# Substitutions in a nanobody against UPF0235 protein D0Y96_08495

The target is the bacterial UPF0235 protein D0Y96_08495.

Target sequence: MPETAVSRLVKDSRDGARFMVRVTPRASRTALTGVMGAGDEAAVKVALQAPPVEGKANAALVEFLAELLDVPRTTVEIAGGAQSRNKLIAVRGRPAAEIAAKLEEAMGRVKA

Starting nanobody, numbered sequentially rather than by an antibody scheme: EVQLVESGGGLVQAGGSLRLSCVASGISIRNEELAWYRQPPGNERDWVATIQNSNTYYADSVKGRFTVSRDNAKNTLYLQMNSLEPEDTATYYCWDYRRKIWGQGTLVTVSS

Backbone model:
Amino acid sequence: MPETAVSRLVKDSRDGARFMVRVTPRASRTALTGVMGAGDEAAVKVALQAPPVEGKANAALVEFLAELLDVPRTTVEIAGGAQSRNKLIAVRGRPAAEIAAKLEEAMGRVKA
Amino acid sequence: EVQLVESGGGLVQAGGSLRLSCVASGISIRNEELAWYRQPPGNERDWVATIQNSNTYYADSVKGRFTVSRDNAKNTLYLQMNSLEPEDTATYYCWDYRRKIWGQGTLVTVSS
Repeated sequence: MPETAVSRLVKDSRDGARFMVRVTPRASRTALTGVMGAGDEAAVKVALQAPPVEGKANAALVEFLAELLDVPRTTVEIAGGAQSRNKLIAVRGRPAAEIAAKLEEAMGRVKA
Repeated sequence: EVQLVESGGGLVQAGGSLRLSCVASGISIRNEELAWYRQPPGNERDWVATIQNSNTYYADSVKGRFTVSRDNAKNTLYLQMNSLEPEDTATYYCWDYRRKIWGQGTLVTVSS
């Protein structure tokens, strides 16, 4: 399979996929804005239009990612860094290759 | 009965190092997703690091200073903590994502 920057970002886990997200606050719109970092430390960037209350920001992120990835909201969770801009995202029940493909499709729209 | 037991905490001067251990019993840690969290005095538990197989993820505050690893033969998860700072003072816990169990914690105190 061809490897891309996004395909290296998303890793398989026992029950699904994992990837890092860097949240950029104070956005006028919630959107996928690109990739940052290099190699195994790279992250997907998400601009987040969310209330300043941490719990609401995390819920908005989870909802946005579930819609972006076309998966049920209950299969998406923050597996680490709930109180940080740099968050570990878990998606249950889908292989990393599927998640990477969906992220790459969404990145194509952003970069175009 | 599945148990996680942390050890290795103690008092250390800023700039020092410690290695924490989390010994699992009742399960094999092979192929499991495990994490370290820490709870500073009077605060909530914060994510520190996650490991599954060769994939590791770190909170920004510890990246470059802490290393998570495991020894499957000893059924033990490790956290090597270098360049310790007073802000690293916390009770450190290991976490099993699949079974949603915590260890009992080990206290790390970093004095300036």

All structures here are predicted, and every binding outcome is computed from them rather than measured.

## The CDR2 loop

Problem: With the starting nanobody as the template (the best design so far), what does Q52W in CDR2 do?

Solution: Predicted binding is reduced. Binder Q52 lies against target S13 and R14 and hydrogen-bonds to the R14 backbone. Tryptophan covers target D12 as well but loses that bond, a loss apparently not repaid by a new backbone hydrogen bond between binder N31 and target R14.

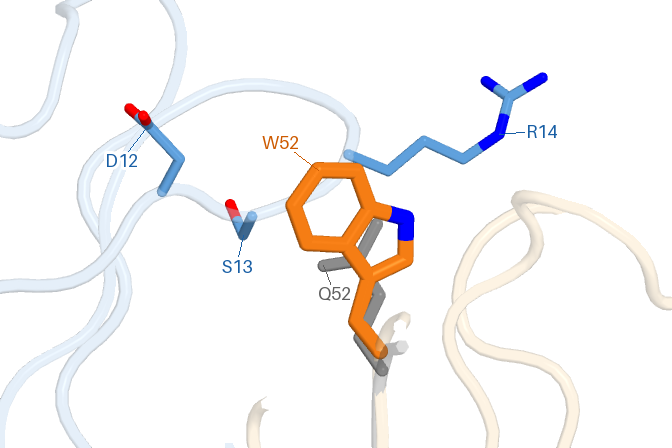
Q52W beside target D12, S13 and R14, with the old side chain gray, the new one orange and target residues blue. Here and below, any dashes link polar atoms that lie close in one sampled model; the discussion ignores those that don't recur across predictions.

Problem: How does Y57I/Y58F, also in CDR2, fare?

Solution: It scores far below the template. Binder Y57 rests on target M20 and L88, while Y58 only grazes M20. The variant cannot be placed reliably. Losing the ring over this hydrophobic patch is a plausible cause, but the substitutions are not separated.

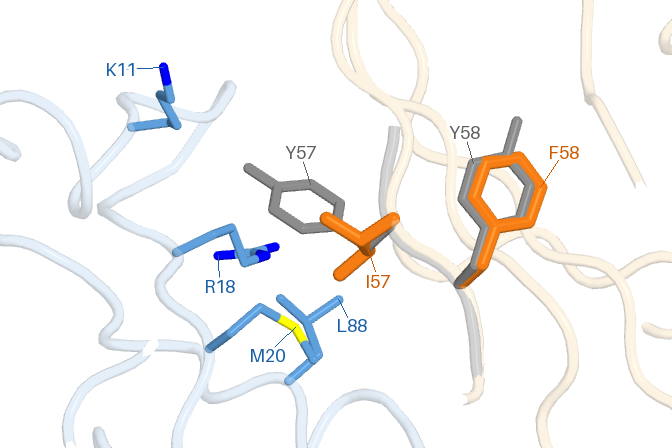
Y57I/Y58F laid onto the template's pose, near target K11, R18, M20 and L88.

## CDR1 and CDR3

Problem: What follows from E33D/Y97N, which alters CDR1 and CDR3 together?

Solution: Predicted binding is greatly reduced. In the template, E33 forms a salt bridge with target R18, and Y97 lies against target A79 and hydrogen-bonds to its backbone. The shorter replacements may not reach these partners, though no dependable pose shows this.

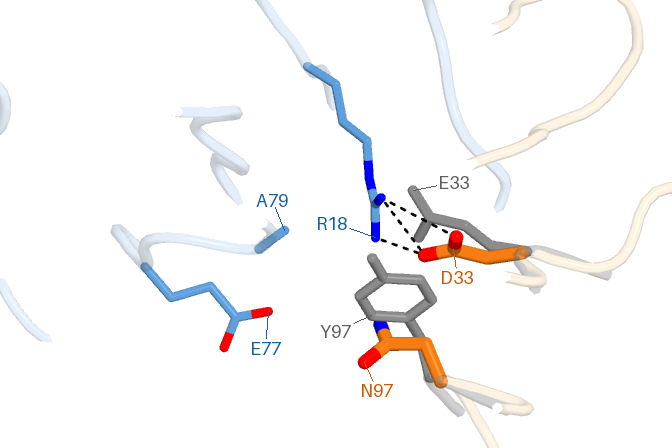
E33D/Y97N with target R18, E77 and A79.

Problem: What does E33Q do alone?

Solution: This step scores far below the template, with an uncertain pose. Glutamine keeps the length of glutamate but drops its charge, suggesting that the attraction to target R18 matters.

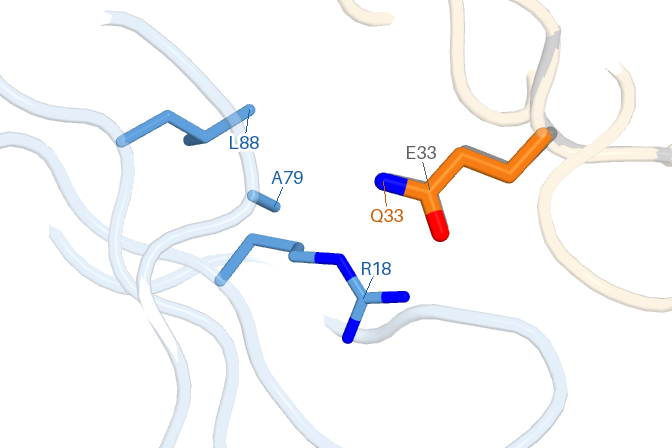
E33Q overlaid on the template's pose, with target R18, A79 and L88.

Problem: How does the CDR3 pair Y97F/R98K compare?

Solution: Predicted binding falls sharply, and no clear docking emerges. Phenylalanine lacks the hydroxyl that can bond to the target A79 backbone. Lysine keeps the positive charge that binder R98 holds against target R14. The missing hydroxyl is a reasonable suspect, but either substitution could contribute.

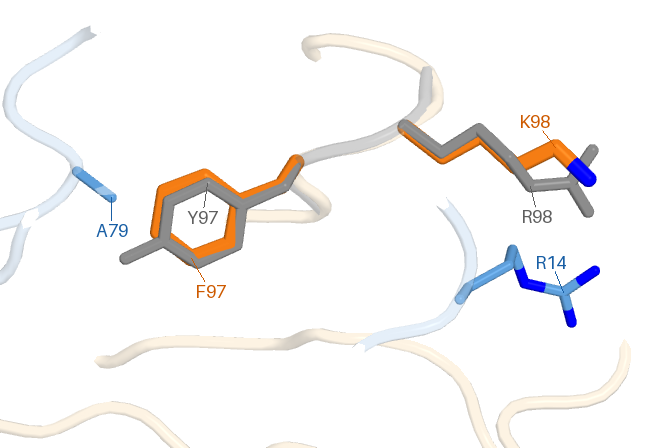
Y97F/R98K placed on the template's pose, beside target R14 and A79.

Problem: What happens with E33I?

Solution: The variant scores far below the template and has no trustworthy pose. Nonpolar isoleucine cannot form a salt bridge with target R18, which again points to a need for an acid here.

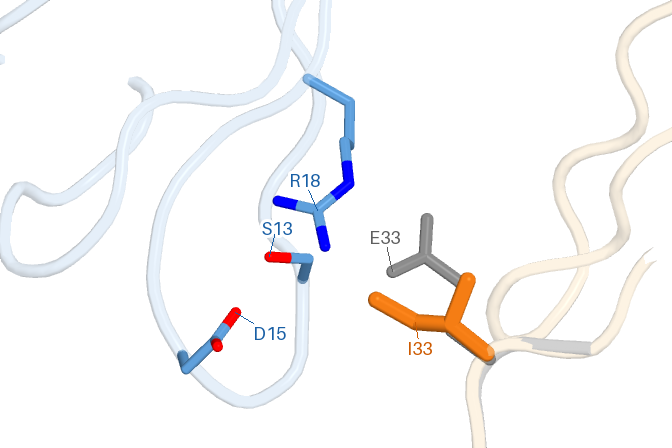
E33I laid onto the template's pose, near target S13, D15 and R18.

Problem: What is the effect of Y97L?

Solution: Predicted binding is reduced. Leucine only brushes target A79 and makes no hydrogen bond to its backbone, so it seems a poor match for this strand. Binder framework residue E44 also comes near the like-charged target E54.

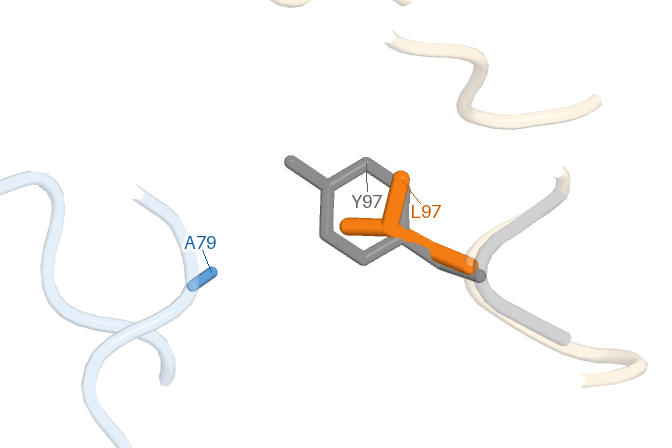
Y97L next to target A79.

Problem: And Y97I?

Solution: It scores far below the template. Like leucine, isoleucine offers target A79 neither a ring nor a side-chain hydrogen-bond donor. Without a reliable pose, the contacts cannot explain why it costs more.

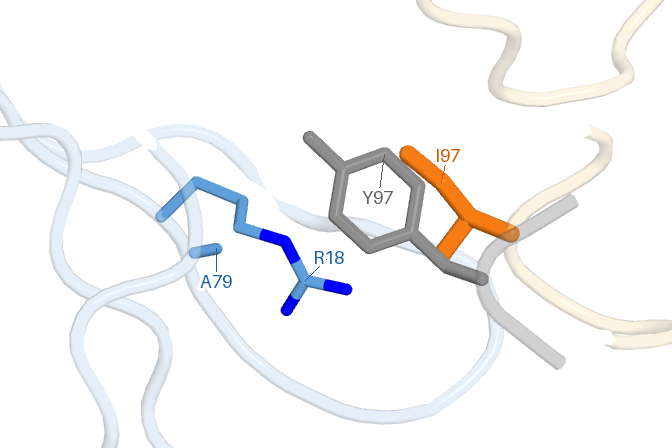
Y97I with target R18 and A79.

## CDR2 and CDR3

Problem: Where does Y57F/R98L stand?

Solution: Predicted binding is essentially unchanged, and the template stays. Binder F57 keeps target M20 and L88 and adds K11 and R18, so the hydroxyl at 57 looks dispensable. L98 still touches target R14, without arginine's repelling charge. Like charges meet elsewhere, however (binder E33 with target D15, binder R99 with target R14), perhaps offsetting any gain.

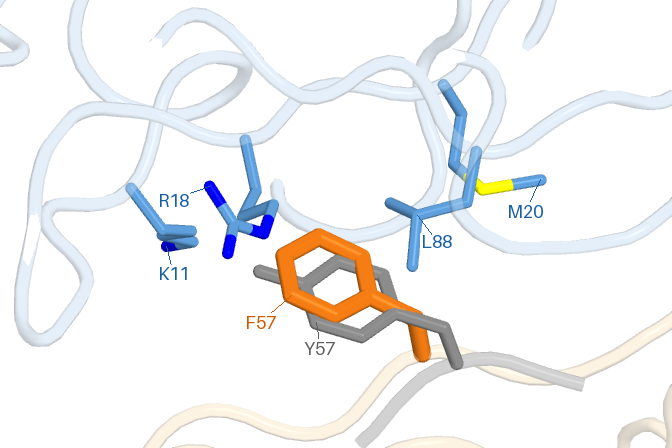
Y57F among target K11, R18, M20 and L88.

Problem: What does Q52H bring?

Solution: Predicted binding is improved, and this variant becomes the template. Histidine stays against target S13 and hydrogen-bonds to the backbone of D12 instead of R14, while binder E33 gains contact with target S13 and R14. A compact polar ring may suit this loop because, unlike tryptophan, it keeps a bond to the backbone.

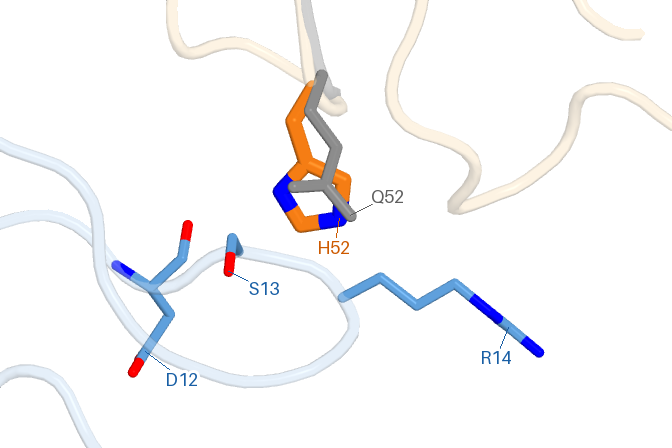
Q52H beside target D12, S13 and R14.

## Across the three loops

Problem: On the template carrying H52, how does N31W/Y97F do?

Solution: It scores far below the template, with no settled pose. Binder N31 in CDR1 makes only glancing contact with target R14, and tryptophan adds considerable bulk there. F97 again lacks the hydroxyl for target A79, though the two effects cannot be untangled.

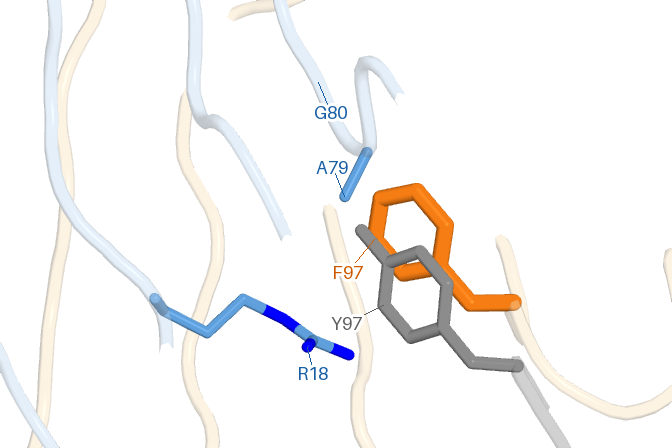
Y97F near target R18, A79 and G80.

Problem: What comes of E33D/Y97R?

Solution: Predicted binding drops steeply, and the docking is uncertain. Aspartate shortens the acid that reaches target S13, R14 and R18. Arginine replaces the ring on target A79 with a flexible, positive chain, which may sit poorly on an arginine-rich surface.

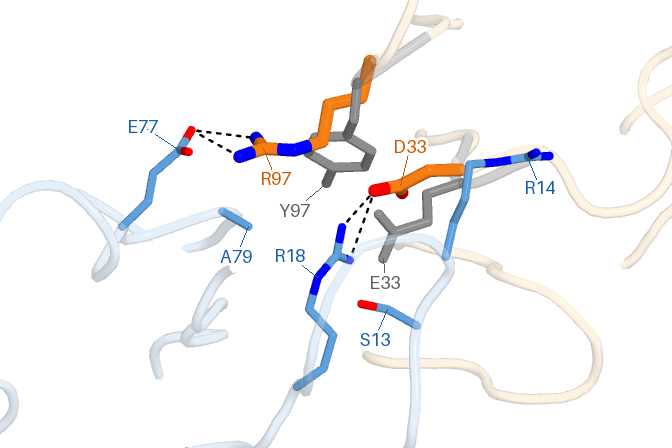
E33D/Y97R with target S13, R14, R18, E77 and A79.

Problem: How does Y57Q/Y58Q perform?

Solution: This step lands far below the template and yields no convincing pose. Polar glutamines probably cover target M20 and L88 poorly. Binder Y57 has more contact to lose than Y58, but neither is changed alone.

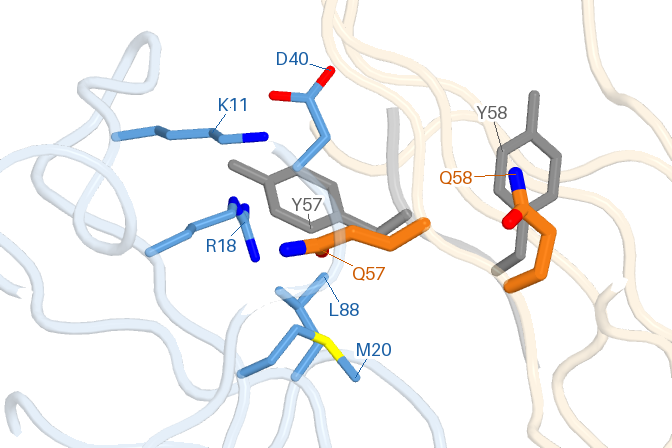
Y57Q/Y58Q near target K11, R18, M20, D40 and L88.

Problem: What does the CDR1 pair N31T/E33I do?

Solution: Predicted binding is greatly reduced, and the nanobody cannot be placed with confidence. E33I removes the salt bridge to target R18 and is very costly alone on the starting design, so it could explain the result. The effect of N31T, at the fringe of target R14, is unknown.

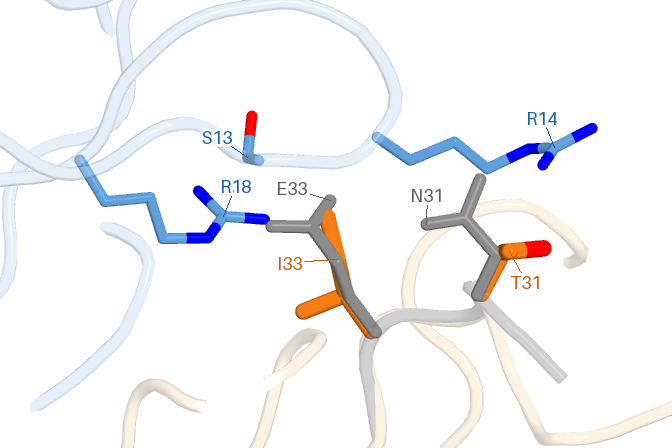
N31T/E33I overlaid on the template's pose, with target S13, R14 and R18.

Problem: What is the result of Y57W/Y97W?

Solution: It scores above the template and takes its place. Binder W57 keeps target M20 and L88 and extends to K11 and R18. W97 remains on target A79, adds E77, and trades the A79 backbone hydrogen bond for one to D15. Binder E33 no longer packs against target S13 and R14. The broad rings, with a donor retained at 97, plausibly explain the gain, but neither substitution can be credited alone.

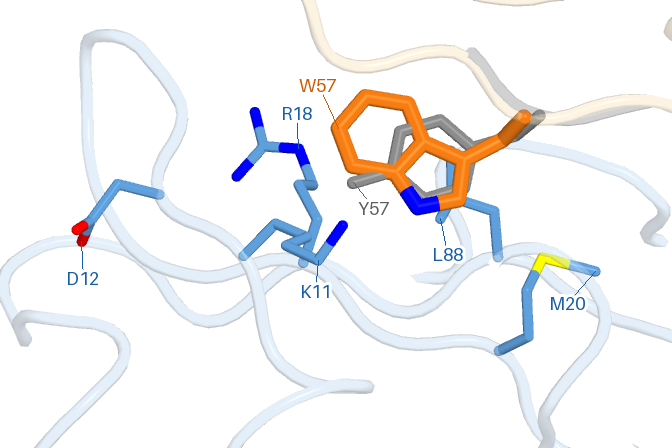
Y57W among target K11, D12, R18, M20 and L88.

Problem: With H52, W57 and W97 in the template, what does E33D/Y58K do?

Solution: Predicted binding is reduced. Binder D33 keeps the salt bridge to target R18 and lies against R14 and R18, but hydrogen-bonds to the R14 backbone instead of S13. K58, like tyrosine, hardly reaches target M20. Binder E32 loses its packing on target R14, and framework Y37 its bond to the target A79 backbone. These losses may outweigh the relief of binder E44 parting from target E54.

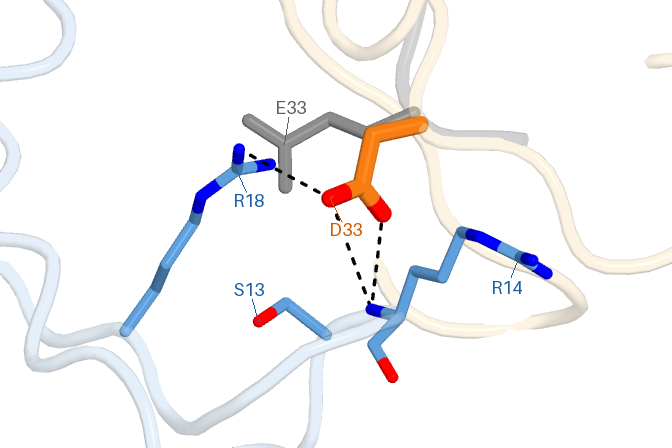
E33D beside target S13, R14 and R18.

Problem: How does E32I in CDR1 fare?

Solution: It scores far below the template. Binder E32 rests on target R14 and forms a salt bridge with it, whereas isoleucine finds no lasting contact. Binder W97 also loses its bond to target D15, and R98 its packing on R14, suggesting that the acid helps hold this target loop against the nanobody.

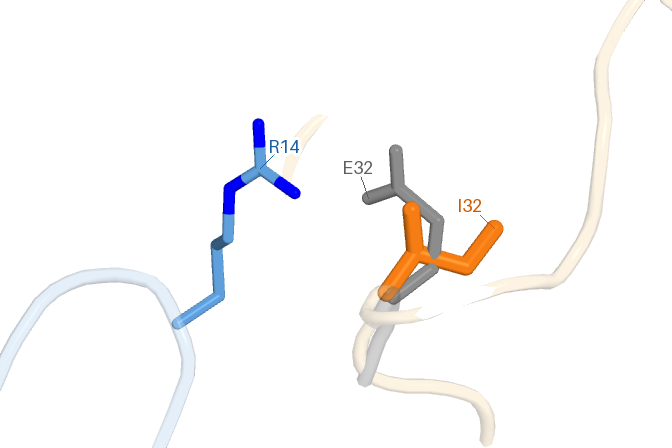
E32I next to target R14.

## The whole interface

The best design carries Q52H/Y57W/Y97W, scores far above the start and has a confidently predicted interface.

Final sequence: EVQLVESGGGLVQAGGSLRLSCVASGISIRNEELAWYRQPPGNERDWVATIHNSNTWYADSVKGRFTVSRDNAKNTLYLQMNSLEPEDTATYYCWDWRRKIWGQGTLVTVSS

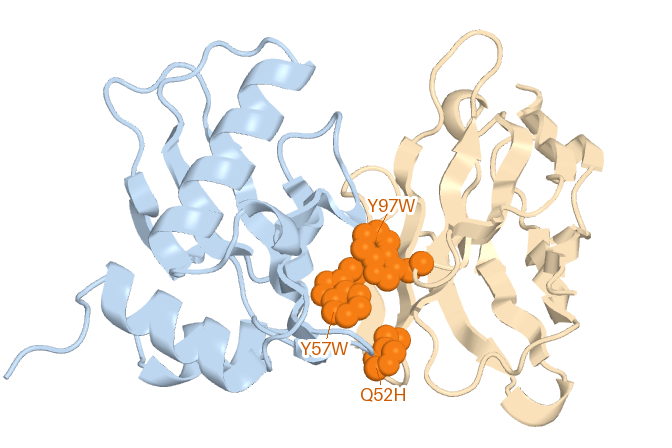
The final complex, with the target pale blue, the binder pale orange and the side chains of Q52H/Y57W/Y97W as orange spheres.

The predictions favor glutamates at binder positions 32 and 33, paired with target R14 and R18. They favor an aromatic ring at 57 over target M20 and L88, a large ring with a hydrogen-bond donor at 97 against target A79, and a compact polar residue such as histidine at 52, bonding to the target backbone around D12 to R14.

The binder framework also makes contacts that no substitution tests: W47 lies on target M20, G80, G81 and L88, and D60 pairs with target R22 and N86.

The predictions argue against removing either CDR1 acid, placing tryptophan at 52, or putting an aliphatic residue at 97. Aspartate at 33, phenylalanine at 97 and loss of the ring at 57 also look unfavorable, although that evidence comes only from paired substitutions.